Researcher: The target is the ribosomal subunit interface protein from Bacteroidia, possibly a single domain of it: MEIRVQSVKFNADQKLLDFIDKKVNKLSRFFDDVIRTEVILSLLPDVDNKNVKIKVMIPGNDLVVEKNASTFEDAVVDCVAVLKDQLVRTKEKRGDVRKKMPVDELIG

The starting antibody Fv, numbered sequentially along its heavy (H:) and light (L:) chains, is: VH: QVQLVQSGAEVKKPGASVKVSCKASGYTFTSYEIHWVRQAPGQGLEWMGYIELEIGFTKYNEKFKGKATMTSDTSASTAYMELSSLRSDDTAVYYCARAEDDDDYFFAYWGQGTTVTVSS VL: DIVMTQSPSTLSASVGDRVTITCKASQSIHIFLAWYQQKPGKAPKLLISDASTLQSGVPSRFSGSGSGTEFTLTISSLQPDDFATYFCQQFGSAITTFGQGTKLEIK

The predicted pose of the binder on its target:
């Protein structure tokens, strides 16, 4: 899946970027047609000041989740958990047309 | 075959610490998280947290922050969980566990458990 | 945290009975629920994932159903090996939690 990470007014280190890539890429297991995922990292002025906003772009709409935590890694994990649930619910609402297609899709 | 083999039973006094080990075999150790679950005598299961082994990220159940410290030695394919400032209510069986697929949080593979007894 | 409430806490049944154990979540967890069997002195054994997916090597008399906040584990014809404690587990959030357990005893 295509993942774009943006840090607002700071530079995220490579270890954090690798972590985000690993955790966010697993969302593709729950939805086949993800167009792009955008991750925005921000620092807020208060305690638990690591803000993560994740937008998952799918055909027909975007799914957006935003979390604050004491570390970016914690906020990413929290976002991914919510997005997993949202992607599964969206897929079920739309119904997988391929699951209901007849024999022609089995011809190899 | 996936196996998780834990260290033996421990008897400790209040105020001490204990370090439980979980040696993994039969798979690529760093590809999967190791979770820790406790079970007090006659009680249910409590999830304590996990360690992600490629990057070293740890996630704790808030109840166990400051009590538990999860670490690893990737060269030995071994995860560790240390309990500090032990109290009698820390007496429990402690399990390490792994999911079938990474980022699943339901556990197909379990260690045999390590009994930690805290008594004066 | 999502609280998982099992019922009943204890269930007495005979070999051959159909038994049903219920697990209720304090908020929707969609299908992100697992069932475990635990015998005294042993680690839990995973029976069912994603509410209804039977694990390899688990007898077909075990089945799971439900979504959202209410889930059931059913044993269609109880066998002597099935007397154990059963736990549900939610994994619909970043913090996973277990039900308090249901002890299934021989009548």
């Amino acid at each position: 899946m295509e993942i774009r990470v943006q840090s607002v007014k700071f530079n995220a280190d490579q270890k954090l970027l690798d972590f985000i890539d690993k955790k966010v890429n697993k969302l593709s297991r729950f939805f086949d047609d993800v167009i792009r995922t955008e991750v925005i990292l921000s620092l807020l002025p208060d305690v638990d000041n690591k803000n993560v906003k994740i937008k998952v772009m799918i055909p027909g709409n975007d799914l957006v989740v935003e979390k604050n935590a004491s570390t970016f890694e914690d906020a990413v994990v929290d976002c991914v958990a919510v997005l997993k649930d949202q992607l599964v619910r969206t897929k079920e609402k739309r119904g997988d047309v391929r699951k209901k297609m007849p024999v022609d899709e089995l011809i190899g | 075959q996936v196996q998780l083999v834990q260290s033996g039973a421990e008897v400790k006094k209040p105020g001490a610490s204990v370090k439980v080990s979980c040696k993994a075999s039969g798979y690529t150790f760093t590809s999967y998280e190791i979770h820790w679950v406790r079970q007090a005598p006659g009680q249910g299961l409590e999830w304590m947290g996990y360690i992600e082994l490629e990057i070293g990220f740890t996630k704790y159940n808030e109840k166990f922050k400051g009590k538990a410290t999860m670490t690893s030695d990737t060269s030995a394919s071994t995860a560790y969980m240390e309990l500090s400032s032990l109290r009698s209510d820390d007496t429990a069986v402690y399990y390490c566990a792994r999911a079938e697929d990474d980022d699943d949080y339901f556990f197909a593979y379990w260690g045999q458990g390590t009994t930690v007894t805290v008594s004066s | 945290d999502i609280v998982m409430t099992q019922s009943p806490s204890t269930l007495s049944a005979s070999v051959g009975d159909r038994v049903t154990i219920t697990c209720k979540a304090s908020q929707s967890i969609h299908i992100f629920l697992a069932w475990y069997q635990q015998k005294p002195g042993k680690a839990p054994k995973l029976l069912i994932s994603d509410a209804s997916t039977l694990q390899s090597g688990v007898p077909s008399r075990f089945s799971g159903s439900g979504s959202g906040t209410e889930f059931t584990l059913t044993i269609s014809s109880l066998q002597p090996d099935d007397f154990a404690t059963y736990f549900c587990q939610q994994f619909g959030s970043a913090i996973t939690t277990f039900g308090q357990g249901t002890k299934l005893e021989i009548k």

Modeller: All structures and changes in binding here are predictions, not measurements.

Researcher: What comes of H:Tyr50 to Val, H:Glu52 to Asp and H:Asp102 to Glu?

Modeller: The modelled interaction gets much weaker. In the starting design, H:Glu52 and H:Asp102 form salt bridges with target Lys22 and Lys26, and H:Tyr50 grazes target Lys23 and Val77. The variant has no reliable pose. Both acids keep their charge, so altered reach or the missing ring may be responsible.

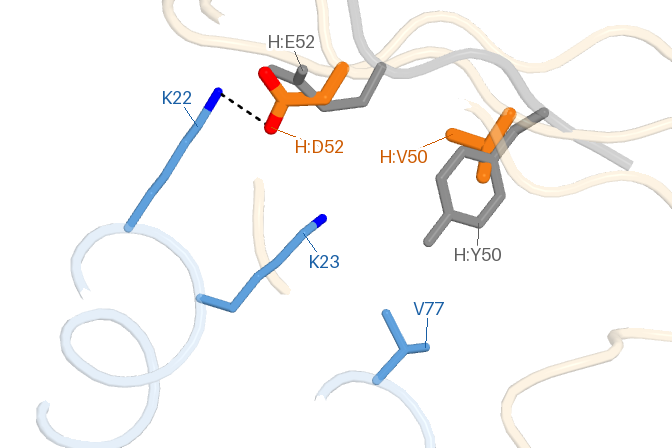
H:Glu52 to Asp and H:Tyr50 to Val near target Lys22, Lys23 and Val77, with old side chains gray, new ones orange and target residues blue. Dashes in these pictures mark polar contacts in a single prediction; the description keeps to bonds found in a majority of the models.

Researcher: And H:Glu54 to Thr, H:Asp102 to Glu and L:Ser93 to Glu?

Modeller: These are expected to hurt. Threonine cannot keep the salt bridge from H:Glu54 to target Lys22, the acid facing Lys26 grows longer, and a charge replaces a serine that brushes Ala81. Without a dependable complex, the cause stays open.

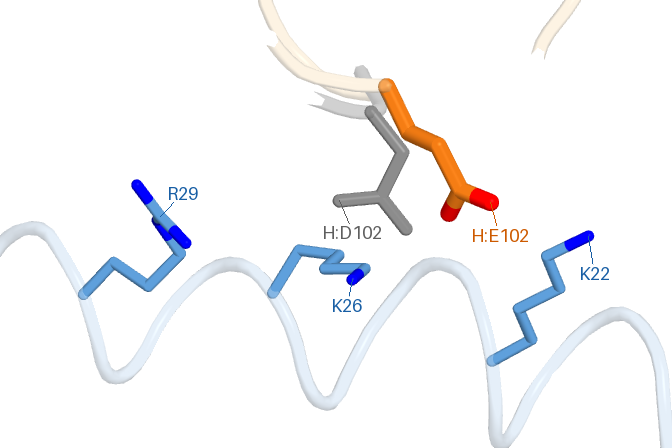
H:Asp102 to Glu beside target Lys22, Lys26 and Arg29.

Researcher: How about H:Glu54 to Gly, H:Phe106 to Tyr and L:Thr96 to Leu?

Modeller: That variant comes out far behind in the prediction, with its placement uncertain. Of the original residues, only H:Glu54 has a steady contact, its bridge to target Lys22. Glycine removes that charge and may loosen the loop, though the other changes could act indirectly.

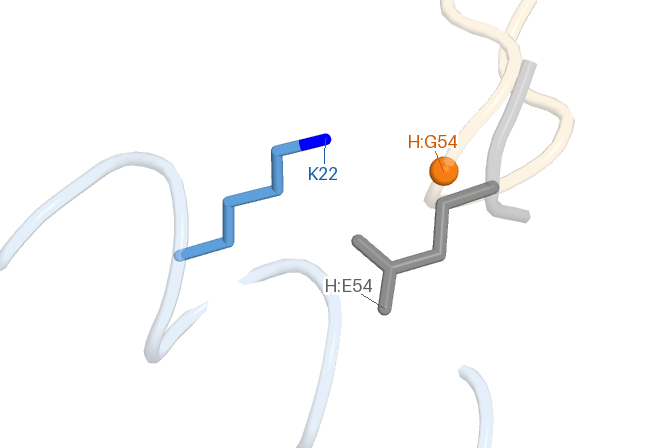
H:Glu54 to Gly near target Lys22, overlaid on the parent's pose.

Researcher: What do H:Ile55 to Trp, H:Phe57 to Trp and H:Asp103 to Lys do?

Modeller: The predicted effect is strongly negative. H:Ile55 and H:Phe57 both rest against target Phe19, while H:Asp103 pairs with Lys23 and lies along Lys26. No trustworthy pose emerges, but two tryptophans could crowd the Phe19 patch, and lysine would bring positive charge to an already positive surface.

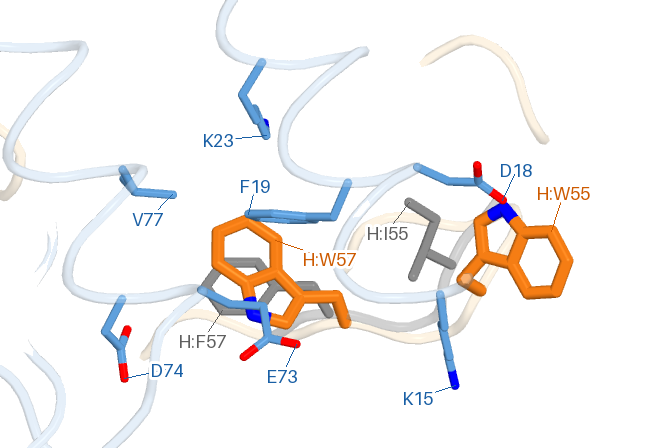
H:Ile55 to Trp and H:Phe57 to Trp on the parent's pose, around target Lys15, Phe19, Glu73 and Val77.

Researcher: What about H:Ser31 to Asp, H:Thr58 to Ala and L:Phe91 to Tyr?

Modeller: The modelled interaction gets much stronger, and this variant becomes the parent. H:Asp31 now just reaches target Lys22, a complementary charge, while H:58 still has no steady contact. L:91 goes from grazing target Lys84 to hydrogen bonding with it through the binder's backbone. Elsewhere, H:Glu52 settles against Phe19, and L:His30 gains a hydrogen bond to Asp85 while losing its packing against Glu92. No single change can take the credit.

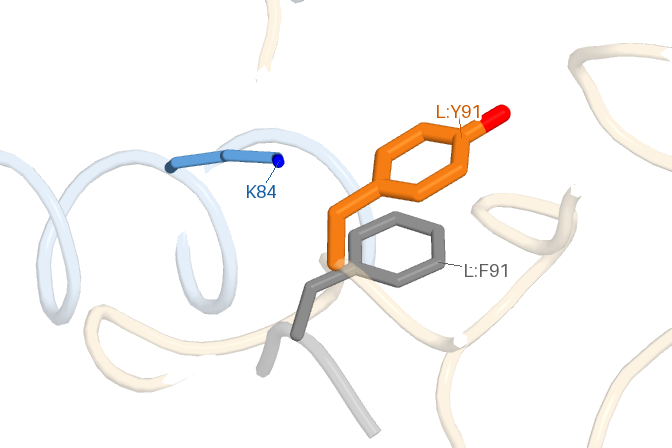
L:Phe91 to Tyr beside target Lys84.

Researcher: How do H:Ile55 to Val, H:Asp103 to Met and L:Gly92 to Glu fare?

Modeller: Predicted binding is about the same, so the parent stays. Valine keeps target Phe19 but loses Lys15 and Glu73. Methionine gives up the Lys23 salt bridge and adds packing against Phe30, Val80 and Lys84. L:Glu92 touches target Asp85, bringing like charges together. Neighbouring salt bridges also rearrange, so gains and losses may cancel.

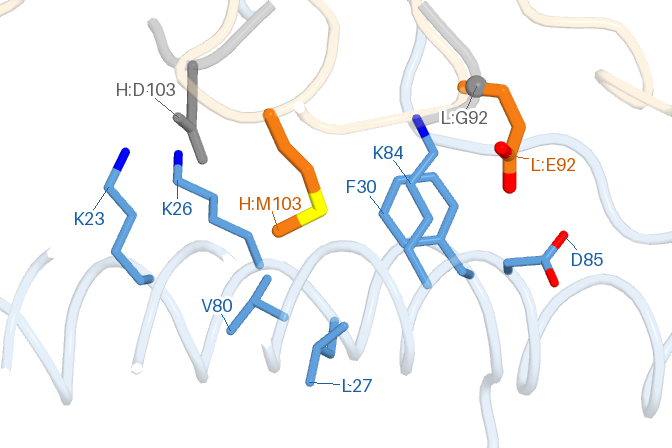
H:Asp103 to Met and L:Gly92 to Glu near target Lys23, Phe30, Lys84 and Asp85, with the parent overlaid on the new pose.

Researcher: And L:Gly92 to Leu alone?

Modeller: It comes out ahead in the prediction and is carried forward. Glycine only skims target Lys84, whereas leucine lies against both Lys84 and Asp85. It probably fills free space along their side-chain carbons without putting an acid next to Asp85.

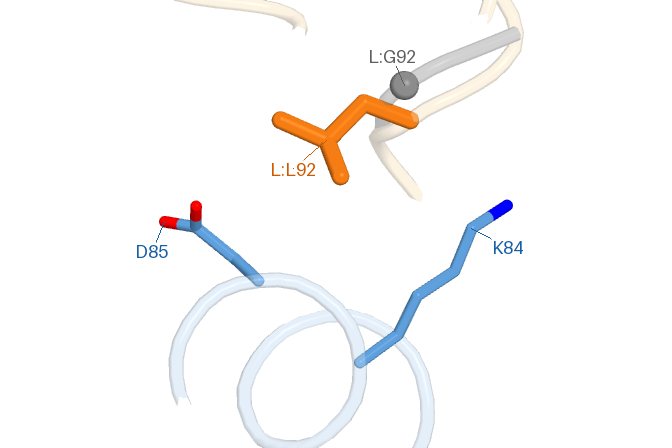
L:Gly92 to Leu beside target Lys84 and Asp85.

Researcher: What happens with H:Phe57 to Asn?

Modeller: This change is expected to hurt badly. The parent's ring covers target Phe19, Glu73 and Asp74, and without it the complex cannot be placed reliably. A small polar amide apparently cannot replace that broad aromatic surface.

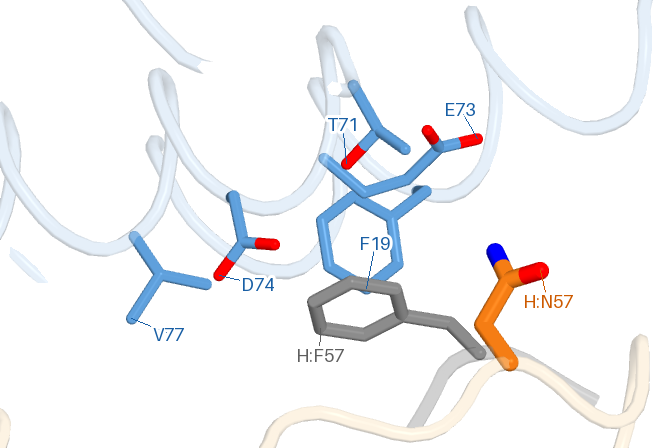
H:Phe57 to Asn on the parent's pose, near target Phe19, Glu73, Asp74 and Val77.

Researcher: How about H:Lys59 to Met, H:Asp103 to Gln and L:Leu92 to Gln?

Modeller: The predicted effect is large and negative, and the pose is unresolved. In the parent, H:Lys59 bridges target Asp74 and Asp78, and H:Asp103 bridges Lys23. Neutral replacements cannot keep those ion pairs, and glutamine makes the contact with Lys84 and Asp85 more polar. Any of these could contribute.

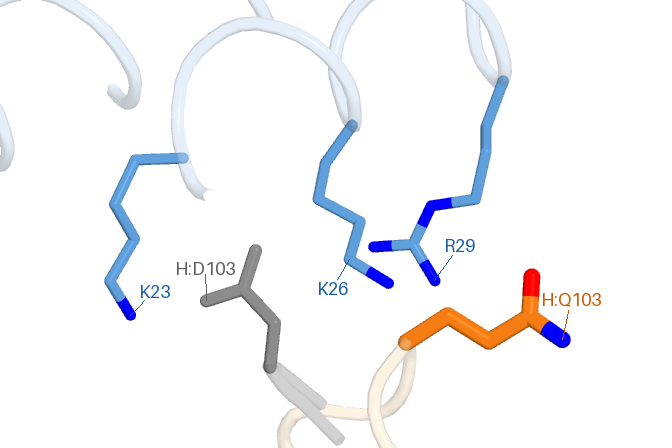
H:Asp103 to Gln on the parent's pose, near target Lys23, Lys26 and Arg29.

Researcher: What follows from H:Phe106 to Tyr, L:Leu92 to Gly and L:Ile95 to Thr?

Modeller: The modelled interaction weakens sharply. Glycine loses leucine's contacts with target Lys84 and Asp85, and H:Lys59 slips off Val77. Neither H:106 nor L:95 touches the target steadily, before or after. Since leucine helps on its own in the prediction, its removal likely explains part of the drop.

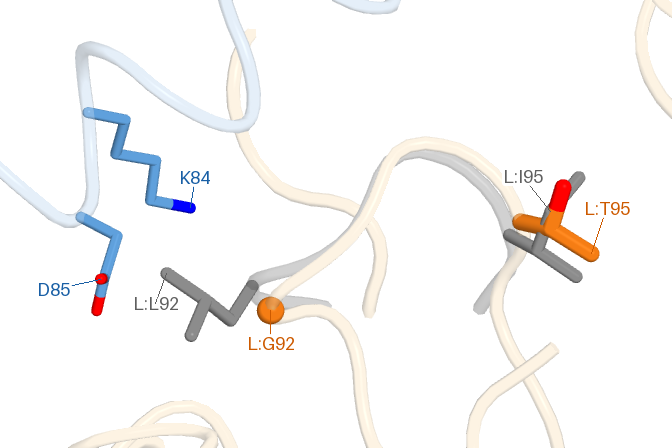
L:Leu92 to Gly and L:Ile95 to Thr, with target Lys84 and Asp85.

Researcher: And L:Phe32 to Trp?

Modeller: It falls far behind in the prediction. Phenylalanine sits among target Phe30, Lys84 and Val88, but tryptophan retains only Phe30. L:Leu92 also loses Lys84, and H:Lys59 loses Val77. The larger ring seems to fit poorly and disturb other packing.

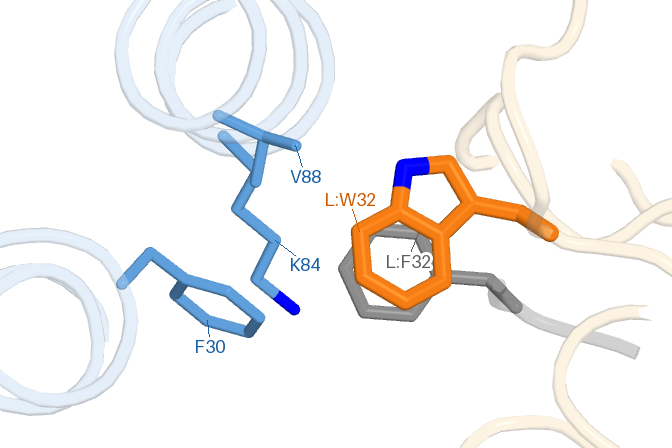
L:Phe32 to Trp among target Phe30, Lys84 and Val88.

Researcher: What about L:His30 to Trp, L:Leu92 to Asn and L:Ser93 to Trp?

Modeller: Together they are expected to hurt greatly. L:Trp30 keeps target Val88 but loses histidine's hydrogen bonds to Asp85 and Glu92 and its contact with Arg89. L:Asn92 scarcely reaches Asp85. L:Trp93 finds target Val82, which apparently does not make up for those losses.

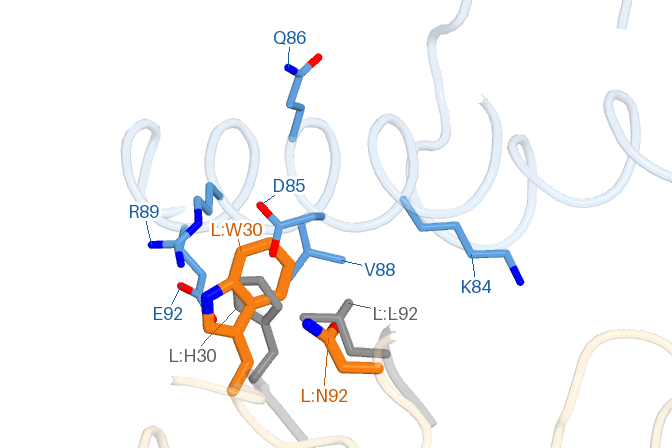
L:His30 to Trp and L:Leu92 to Asn near target Lys84, Asp85, Val88 and Glu92.

Researcher: How do H:Phe57 to Lys, L:Leu92 to Trp and L:Ser93 to Tyr compare?

Modeller: The modelled interaction is far weaker than the parent's, with no credible pose. The ring against target Phe19 is removed again, which may be enough to explain it. Added bulk near target Ala81, Lys84 and Asp85 cannot be judged separately.

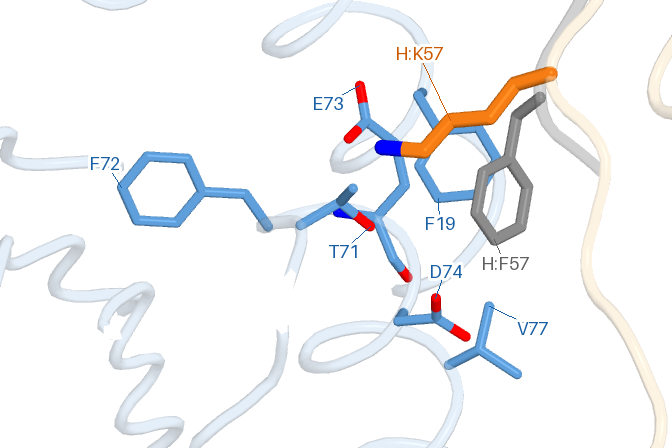
H:Phe57 to Lys on the parent's pose, near target Phe19, Glu73, Asp74 and Val77.

Researcher: What comes of H:Glu54 to Thr, L:Ile31 to Tyr and L:Thr96 to Leu?

Modeller: The predicted effect is positive, and all three enter the parent. Where isoleucine has no steady contact, L:Tyr31 lies against target Lys99 and hydrogen bonds to the backbone of Lys100. H:54 and L:96 have no lasting contact in either design, so H:Glu54 no longer has a bridge to lose. H:Asp101 gains a salt bridge to target Arg29, H:Asp102 switches from Lys22 to Lys26, and H:Asp103 from Lys23 to Arg29. The tyrosine is a plausible contributor, but is not isolated.

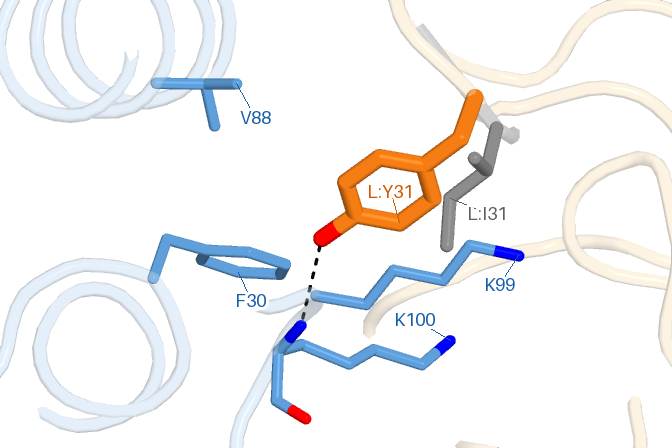
L:Ile31 to Tyr with target Phe30, Val88, Lys99 and Lys100.

Researcher: And H:Glu33 to Met, L:Tyr31 to Asp and L:Tyr91 to Phe?

Modeller: The prediction is roughly level, and the parent is kept. H:Met33 only grazes target Lys23, replacing a salt bridge, and L:Asp31 loses the contacts with Lys99 and Lys100. L:Phe91 keeps the backbone hydrogen bond to Lys84, so that bond needs no hydroxyl. Other contacts shift both ways, without clearly explaining why the losses cost so little.

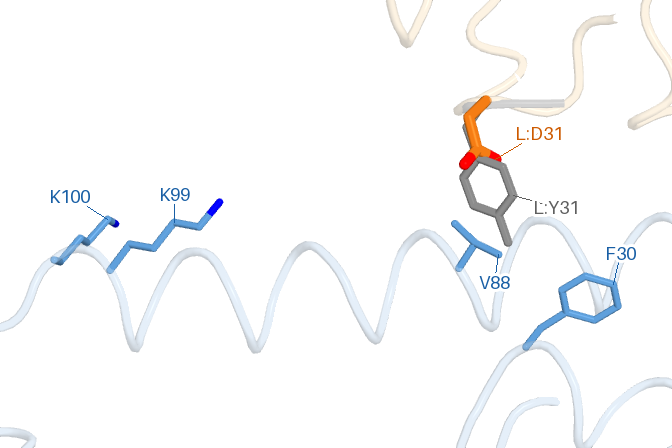
L:Tyr31 to Asp with target Phe30, Val88, Lys99 and Lys100.

Researcher: Which design is best overall?

Modeller: The current parent, which comes out far ahead of the start in the prediction and has a confidently modelled interface. It carries H:Ser31 to Asp, H:Glu54 to Thr, H:Thr58 to Ala, L:Ile31 to Tyr, L:Phe91 to Tyr, L:Gly92 to Leu and L:Thr96 to Leu.

Its sequence is: VH: QVQLVQSGAEVKKPGASVKVSCKASGYTFTDYEIHWVRQAPGQGLEWMGYIELTIGFAKYNEKFKGKATMTSDTSASTAYMELSSLRSDDTAVYYCARAEDDDDYFFAYWGQGTTVTVSS VL: DIVMTQSPSTLSASVGDRVTITCKASQSIHYFLAWYQQKPGKAPKLLISDASTLQSGVPSRFSGSGSGTEFTLTISSLQPDDFATYFCQQYLSAILTFGQGTKLEIK

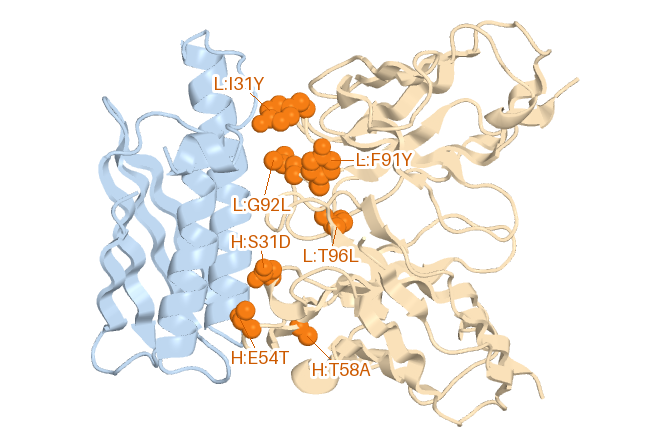
The whole final complex, with the target pale blue, the binder pale orange and side chains that differ from the start as orange spheres.

Researcher: What does this target want from a binder?

Modeller: The predictions favor closely fitted nonpolar side chains surrounded by matching charges. Single changes give the clearest support to phenylalanine at H:57 against target Phe19, phenylalanine at L:32 among Phe30, Lys84 and Val88, and leucine at L:92 against Lys84 and Asp85.

Around these, the favored design sets acids at H:52 and H:101 through H:104 against target Lys22, Lys26, Arg29, Lys84 and Lys100. The target's acids meet H:Lys59, at Asp74 and Asp78, and the hydrogen-bonding L:His30, at Asp85 and Glu92. This evidence is less direct, coming from contacts and combined changes. H:Asp31, H:Ala58 and L:Tyr91 are favored as a group, while the contacts of L:Tyr31 and H:Glu33 appear dispensable in at least one combination.

The predictions argue against removing the ring at H:57, enlarging it at L:32 or returning L:92 to glycine. More tentatively, they disfavor tryptophans at the Phe19 patch or at L:30, a neutral H:59, and positive charge at H:103.